Scientist: The target is the circadian clock protein KaiB from Myxococcia: MANRYELELFVVGHSAKAERAESNLRRLCEARLAGRYDLRVTDVLEDAEAAEEANIIATPTLLRRAPLPVRMVVGDLSHRGALLRGLGLEDSDSDGDGDGDSDEVCSDE

The starting antibody Fv, numbered sequentially along each chain, is: VH: QVQLVESGGGVAQPGRSLRLSCAASGFNLFYYLMHWVRQAPGKGLEWVAGILQIIGDIYYTDSVKGRFTISRDNSRSTLYLDINSLRAEDTAVYYCARTVRERGGIKEQLWGLGTLVTVSS VL: DIQVTQSPSSLSAFVGDRVTITCRASQGIGKYLNWYQQKPGRAPKLLISSASTLQRGVPSRFTASGSGTHFTLTISSLQPEDFATYYCQQLSSSFPFAFGGGTKVDIK

Computed backbone of the complex, before any changes:
């Protein structure tokens, strides 16, 4: 399962922001990663140790634990492009800039 | 070992200020619901102020808004309550507390032993 | 803000009596309610968490139930060490976490 995504979403409580983040994430994962992801939702109020171990400093925060490298996306995940970039699923990913110009990453990254 | 120890109480005149400290050991304050509770002599428990640092959530009960400030210092593992413009009705034992939730309820609550503030002329 | 109303404010009872204390929340709080016991000159002691979960070392004569807006604490057979003041506290939403006004249980 070399391309299986292991995702953890850190939230605080059941706020509207937490619910939007989870909904936005599940929608994207079903569209792009159907059958290829596992998602755990971790409430910091219930498991502060998990958040501390992961160095979470804001919520909501999405942590991609697999595939490596580990990636982190902060916010309610409402912007599809930012979420795609954070997960490494950019539609406009260009490896032709491999000399460090994936700094267009700055544009798509 | 998880522990909370309050200090900084004492006698003060009306209009003066005190800083209460809550030394926390065994956990990182940043991730936990931390709050202050007080009890005036012969009276009930009153929730005063709370902080959840990871989301920047700070709240004060109406009777202390504008006079009290809750804060923390992670490097010292200490929660503070700055009590300004003291009034006679602020005379109370002040407790520091930590709450951990679980799905649908409360997993645990930890209290300190309290520190006495006496406001007298 | 969610308010919590506790009743009665005081009661007198004999050793061996069954005692029931109620706590009502101004809006639904699920099971996010604690019960505390406090003896004179001492810090409050957590008896019940999550509306019904007895804390370690709490005698089985203490029971609690409720969900939503109506909660009860019952002492099935009152003992001399149970004469104290009892408080409920809601912790369901973000701050504030209001306490009930307390119920003083006195020996008769």

Colleague: All structures and binding outcomes here are predicted from models, not measured.

Scientist: Does heavy-chain Asn28Gly/Phe30Leu/Tyr32Arg/Ile55Asn strengthen binding? The original residues touch the target's Glu52, Ile57, Ala48 and Val12, respectively.

Colleague: No, predicted binding is far weaker than the starting design's. Gly28 loses the hydrogen bond to target Glu52, and Leu30 and Arg32 only graze the target, though Asn55 still meets its Val12. Losing two rings and a hydrogen bond probably loosens CDR-H1.

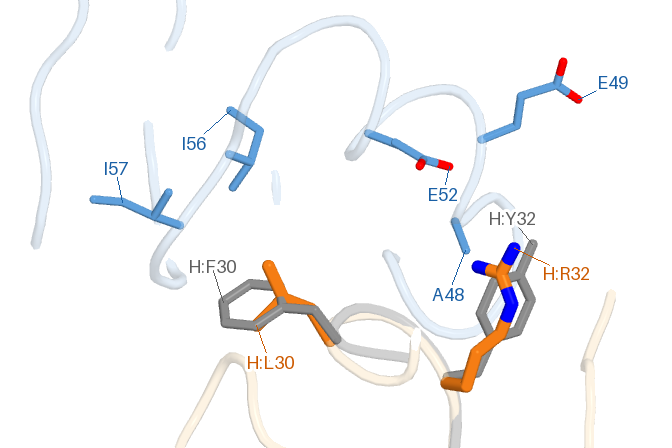
Heavy-chain Tyr32Arg/Phe30Leu near target Ala48, Glu52 and Ile57, with old side chains gray, new ones orange and target residues blue. In every panel, a dashed line is a polar contact in that particular model; only those that persist from model to model count as bonds in the text.

Scientist: How do heavy-chain Ile55Glu/Arg101Lys and light-chain Phe95Arg affect the favourability of binding? Ile55 touches target Val12, Arg101 lies against target Leu45 with a backbone hydrogen bond, and Phe95 has no steady contact.

Colleague: It goes down in the prediction, so the start remains the running best. Glu55 hydrogen-bonds to target Thr59, but Lys101 only brushes the target and heavy-chain Asn28 lets go of target Glu52. Those losses may outweigh the gains.

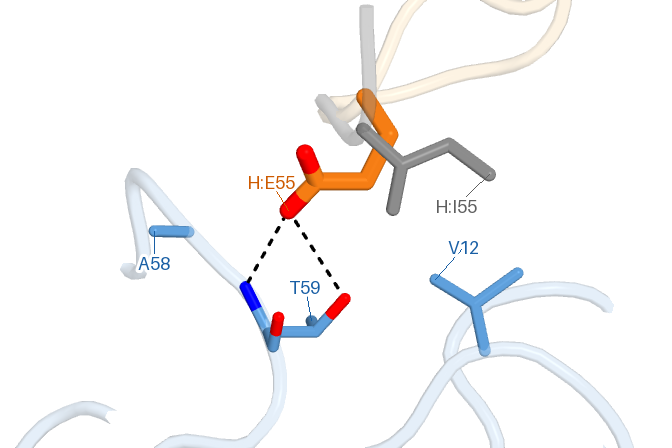
Heavy-chain Ile55Glu beside target Val12, Ala58 and Thr59.

Scientist: How does the candidate with heavy-chain Ile54Leu/Arg101Lys and light-chain Ser92Asp/Ser93Arg compare? Ile54 sits against target Val44, Ile56, Ile57 and Thr59, Arg101 holds target Leu45, and neither serine makes steady contact.

Colleague: It is predicted to bind more tightly and becomes the running best. Leu54 trades target Thr59 for Ala58, and heavy-chain Tyr32 gains a hydrogen bond to target Glu52, which may help. Lys101 and Arg93 make only glancing contact and Asp92 nothing steady, so no single mutation earns the credit.

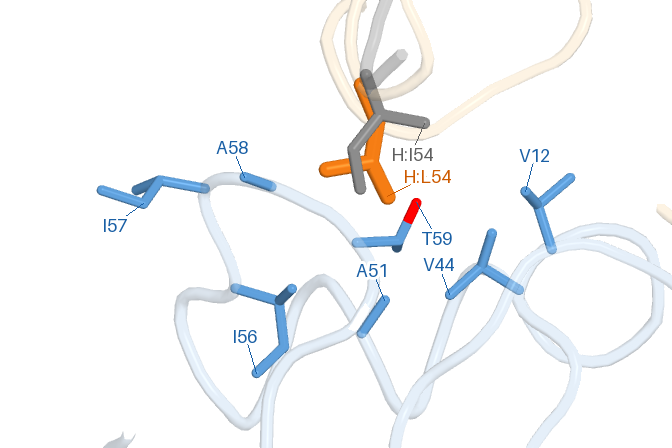
Heavy-chain Ile54Leu among target Val44, Ile56, Ile57, Ala58 and Thr59.

Scientist: From there, does heavy-chain Asn28Val/Tyr32Leu/Val100Ala/Lys107His strengthen binding? Asn28 and Tyr32 hydrogen-bond to target Glu52, Val100 grazes target Glu49, and Lys107 forms a salt bridge with that glutamate.

Colleague: No, predicted binding is much weaker, and the binder cannot be placed reliably. Removing a hydroxyl and a positive charge plausibly leaves this acidic target helix short of partners.

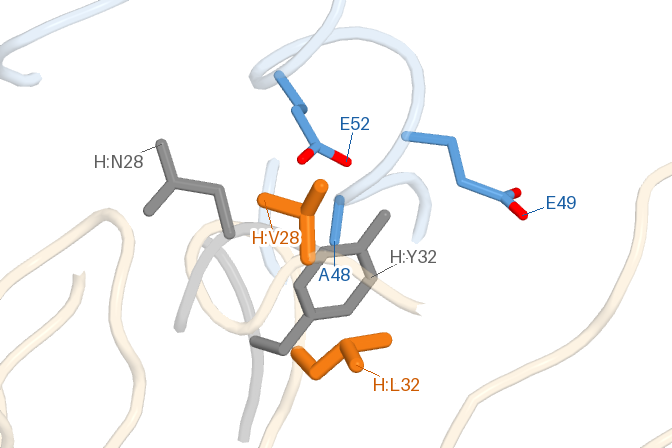
Heavy-chain Tyr32Leu/Asn28Val, overlaid on the earlier pose, near target Ala48, Glu49 and Glu52.

Scientist: What happens to favourability with heavy-chain Lys101Glu and light-chain Tyr32Asn/Arg93Lys? Lys101 skims target Leu45, Glu46 and Asp47, this Tyr32 hydrogen-bonds to target Glu46, and Arg93 grazes target Leu45.

Colleague: It falls steeply in the prediction, with no trustworthy pose. Glu101 might be repelled by the target's acidic residues, and the shorter Asn32 might not reach target Glu46.

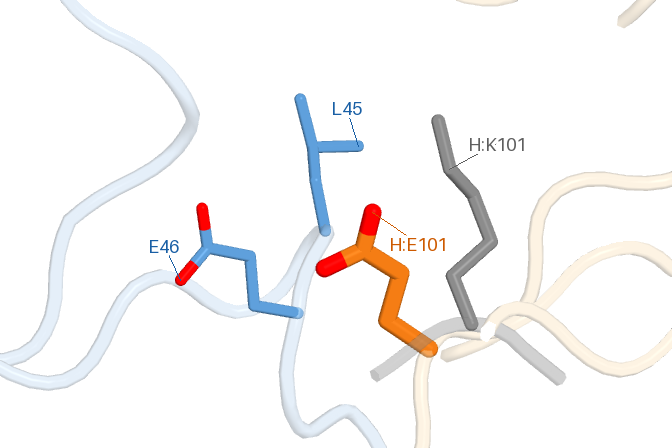
Heavy-chain Lys101Glu beside target Leu45 and Glu46.

Scientist: Compare heavy-chain Glu102Asn/Lys107Asn with the running best. Glu102 brushes target Glu46, and Lys107 pairs with target Glu49.

Colleague: It is expected to bind far more weakly. Asn102 keeps the faint contact, while Asn107 makes no steady one. The lost salt bridge is the likelier cause, though the mutations come together.

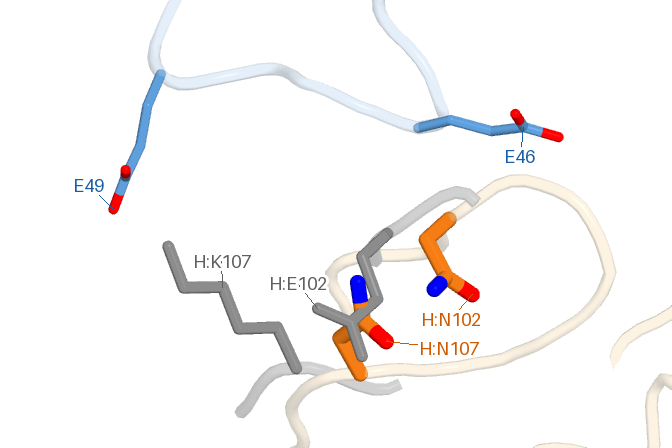
Heavy-chain Glu102Asn/Lys107Asn near target Glu46 and Glu49.

Scientist: Do heavy-chain Tyr32Ser/Leu54Tyr/Ile55Met and light-chain Ser94Gly strengthen binding? Tyr32 covers target Ala48, Glu49 and Glu52, Leu54 meets target Val44, Ile56, Ile57 and Ala58, Ile55 touches target Val12, and Ser94 touches target Leu45.

Colleague: No, computed binding is far weaker, and the placement is uncertain. Serine probably covers too little of the target helix, and tyrosine may be too bulky at 54.

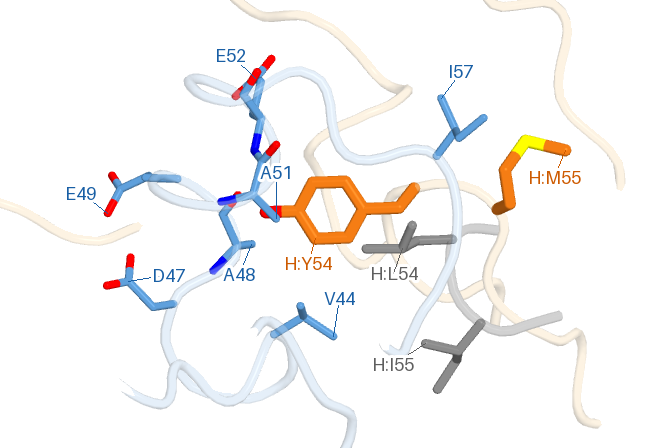
Heavy-chain Leu54Tyr/Ile55Met, overlaid on the earlier pose, near target Val44, Ala51 and Ile57.

Scientist: How does favourability respond to heavy-chain Tyr32Ile/Leu54Tyr with light-chain Ser94Pro? These again replace residues on the target's helix, its hydrophobic patch around Ile56, and its Leu45.

Colleague: It drops sharply in the prediction, and the binder shifts. Pro94 keeps target Leu45, but Ile32 loses steady contact, Tyr54 retains only target Ile57, and heavy-chain Lys107 loses its salt bridge. The patch seems to accommodate a ring poorly.

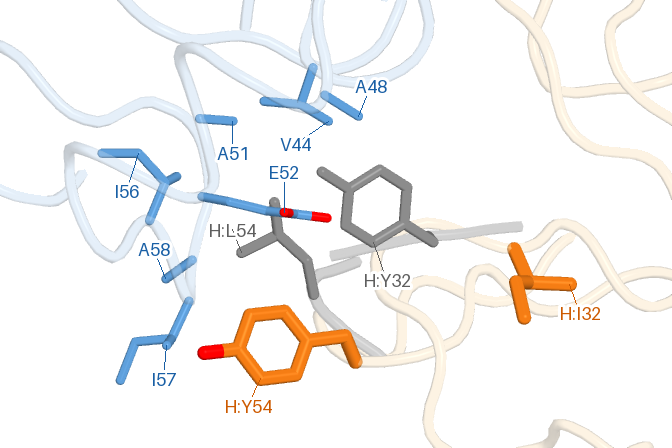
Heavy-chain Leu54Tyr/Tyr32Ile near target Val44, Ala48, Glu52 and Ile57.

Scientist: How does heavy-chain Phe27Tyr/Tyr31His/Leu52Ile/Leu54Met compare? Phe27 grazes target Glu52, Leu52 grazes target Leu45, and Leu54 fills the patch. Tyr31 rests on target Ala51, Glu52 and Ile56, hydrogen-bonding to the Ile56 backbone.

Colleague: It is predicted to bind much more weakly, in a shifted pose. Ile52 gains packing with target Val12 and Leu45, but His31 holds only target Glu52, and Met54 moves onto the target helix. Giving up the backbone bond and the patch is probably costly.

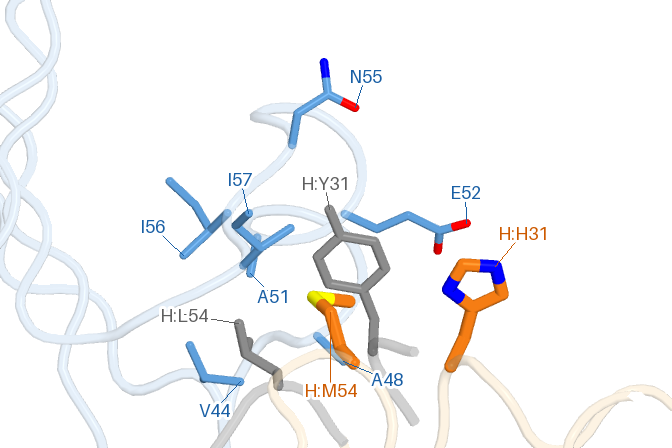
Heavy-chain Leu54Met/Tyr31His near target Ala48, Ala51, Glu52 and Ile56.

Scientist: Does heavy-chain Phe30Ile/Ile55Thr/Gly104Glu/Lys107His strengthen binding? In order, the old residues lean on the target's Ile57, touch its Val12, skim its Glu46 and pair with its Glu49.

Colleague: No, modelled binding is far weaker, without a dependable pose. Ile30 offers less surface than a phenyl ring, and a mostly neutral histidine is probably a poor substitute for Lys107.

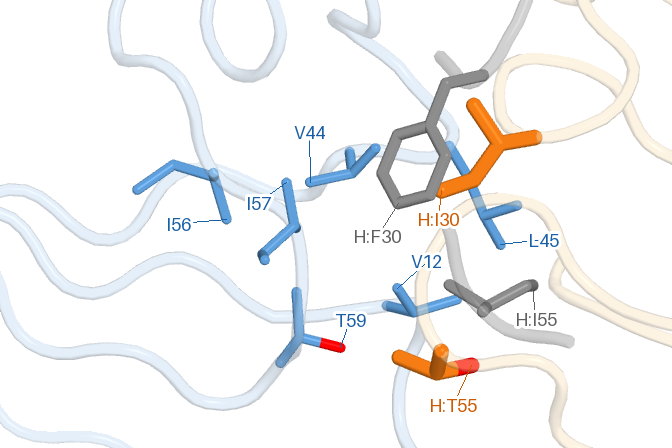
Heavy-chain Ile55Thr/Phe30Ile near target Val12, Ile57 and Thr59.

Scientist: What does heavy-chain Phe27Leu/Tyr32Gly/Leu52Pro/Gly104Pro do to favourability? Tyr32 hydrogen-bonds to target Glu52, while Phe27, Leu52 and Gly104 lightly touch target Glu52, Leu45 and Glu46, respectively.

Colleague: It goes far down in the prediction, and the binder's position is unresolved. Glycine removes the side chain at 32, and these prolines may distort their loops.

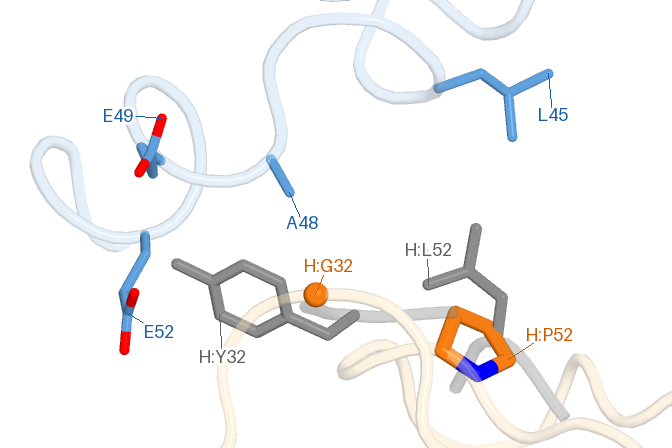
Heavy-chain Tyr32Gly/Leu52Pro, overlaid on the earlier pose, near target Leu45, Ala48 and Glu52.

Scientist: How does heavy-chain Phe30Leu/Ile55Met/Glu102Tyr/Lys107Tyr compare? The outgoing residues meet target Ile57, Val12, Glu46 (faintly) and Glu49, respectively.

Colleague: It is expected to bind far more weakly, with no reliable arrangement. The ring at 30 and the charge at 107 again disappear together, and either could matter.

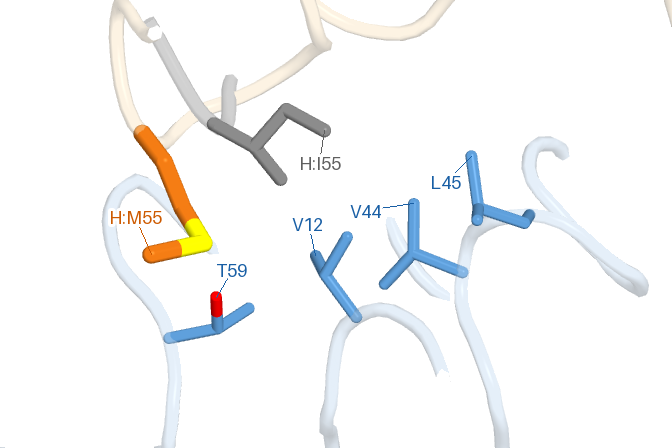
Heavy-chain Ile55Met near target Val12, Val44, Leu45 and Thr59.

Scientist: Does heavy-chain Gln53Pro/Ile55Glu/Gly104Asp strengthen binding? Gln53 has no steady contact, Ile55 touches target Val12, and Gly104 skims target Glu46.

Colleague: Yes, predicted binding is stronger, making this the running best. Pro53 nestles against target Val44 and Leu45, Glu55 lies against target Ala58, and Asp104 has no steady contact. Heavy-chain Leu33 also meets target Leu45, though heavy-chain Tyr32 loses its hydrogen bond. The added hydrophobic packing is a plausible reason, but Pro53 is not tested alone.

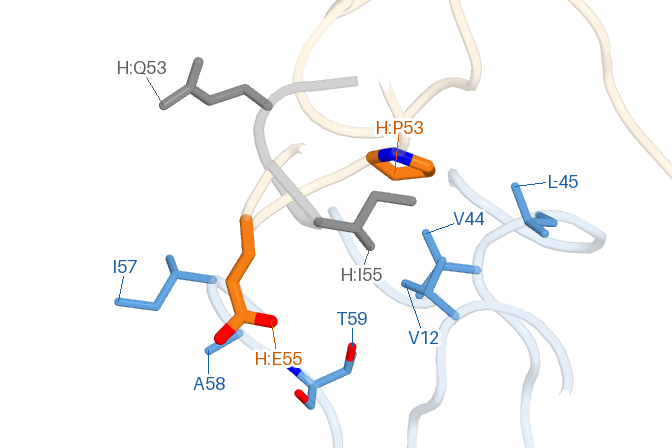
Heavy-chain Ile55Glu/Gln53Pro near target Val44, Leu45, Ala58 and Thr59.

Scientist: On that design, how does heavy-chain Leu54Ile/Lys101His affect favourability? Leu54 now contacts target Ile56 through Thr59, and Lys101 rests on target Leu45 with a backbone-to-backbone hydrogen bond.

Colleague: It goes up in the prediction, and both mutations carry forward. Ile54 keeps those contacts and adds target Val44, His101 preserves the hold on target Leu45, and heavy-chain Pro53 reaches target Val12. Isoleucine's branching may fit better beside the proline, although His101 could also contribute.

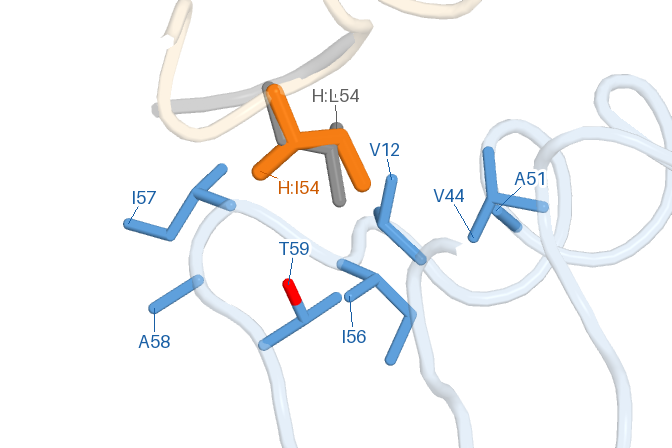
Heavy-chain Leu54Ile among target Val44, Ile56, Ile57, Ala58 and Thr59.

Scientist: Compare heavy-chain Phe30Ala/Tyr31Lys/Ile54Leu with that running best. Phe30 touches target Ile57, Tyr31 lies along the target helix and bonds to the target's Ile56 backbone, and Ile54 spans the patch.

Colleague: It is predicted to bind far more weakly. Lys31 forms a salt bridge with target Glu52, but Ala30 loses contact, Leu54 covers less, and heavy-chain Glu55 loses a hydrogen bond to the target's Thr59 backbone. Since leucine at 54 is tolerated earlier, the missing rings are the likelier cause.

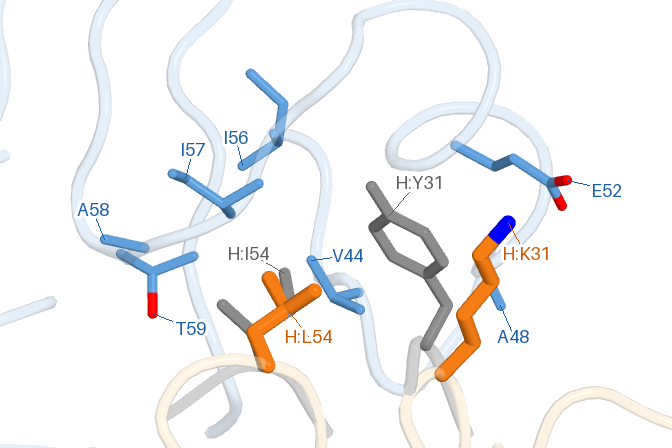
Heavy-chain Ile54Leu/Tyr31Lys near target Val44, Glu52, Ile56 and Ile57.

Scientist: Which design is best overall?

Colleague: The one carrying heavy-chain Gln53Pro/Ile55Glu/Arg101His/Gly104Asp and light-chain Ser92Asp/Ser93Arg. It has a confidently modelled interface and is predicted to bind far better than the start. Its sequence is: VH: QVQLVESGGGVAQPGRSLRLSCAASGFNLFYYLMHWVRQAPGKGLEWVAGILPIEGDIYYTDSVKGRFTISRDNSRSTLYLDINSLRAEDTAVYYCARTVHERDGIKEQLWGLGTLVTVSS VL: DIQVTQSPSSLSAFVGDRVTITCRASQGIGKYLNWYQQKPGRAPKLLISSASTLQRGVPSRFTASGSGTHFTLTISSLQPEDFATYYCQQLDRSFPFAFGGGTKVDIK

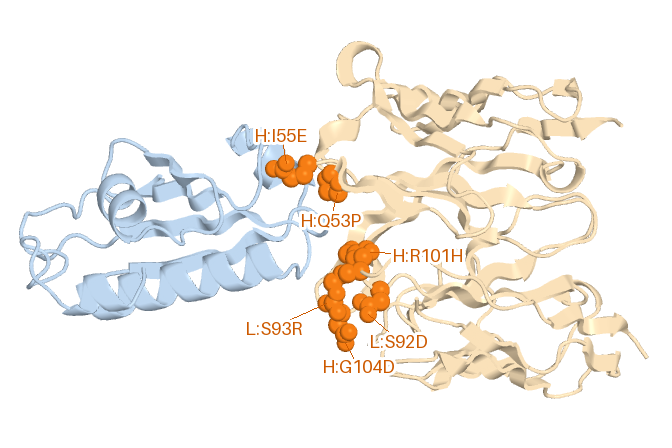
The final complex, with the target pale blue, the binder pale orange and side chains that differ from the start as orange spheres.

Scientist: What does this target want from a binder?

Colleague: The predictions favor compact hydrophobic side chains on its loops: heavy-chain Pro53 against target Val12, Val44 and Leu45, and Ile54 against target Val44 and Ile56 through Thr59, with Glu55 bonding to the target's Thr59 backbone. Target Leu45 is surrounded further by heavy-chain Leu33 and His101, which bonds to its backbone, and by light-chain Arg93, which also reaches target His14.

They also favor aromatic rings at heavy-chain 30, 31 and 32, covering target Ile57 and the helix from Ala48 to Glu52. Tyr31 hydrogen-bonds to the target's Ile56 backbone, and heavy-chain Asn28 to target Glu52.

They disfavor removing those rings, putting tyrosine or methionine at heavy-chain 54, placing glutamate at heavy-chain 101, or replacing heavy-chain Lys107, although its salt bridge is not among the final contacts. Each warning rests on mutations made in combination.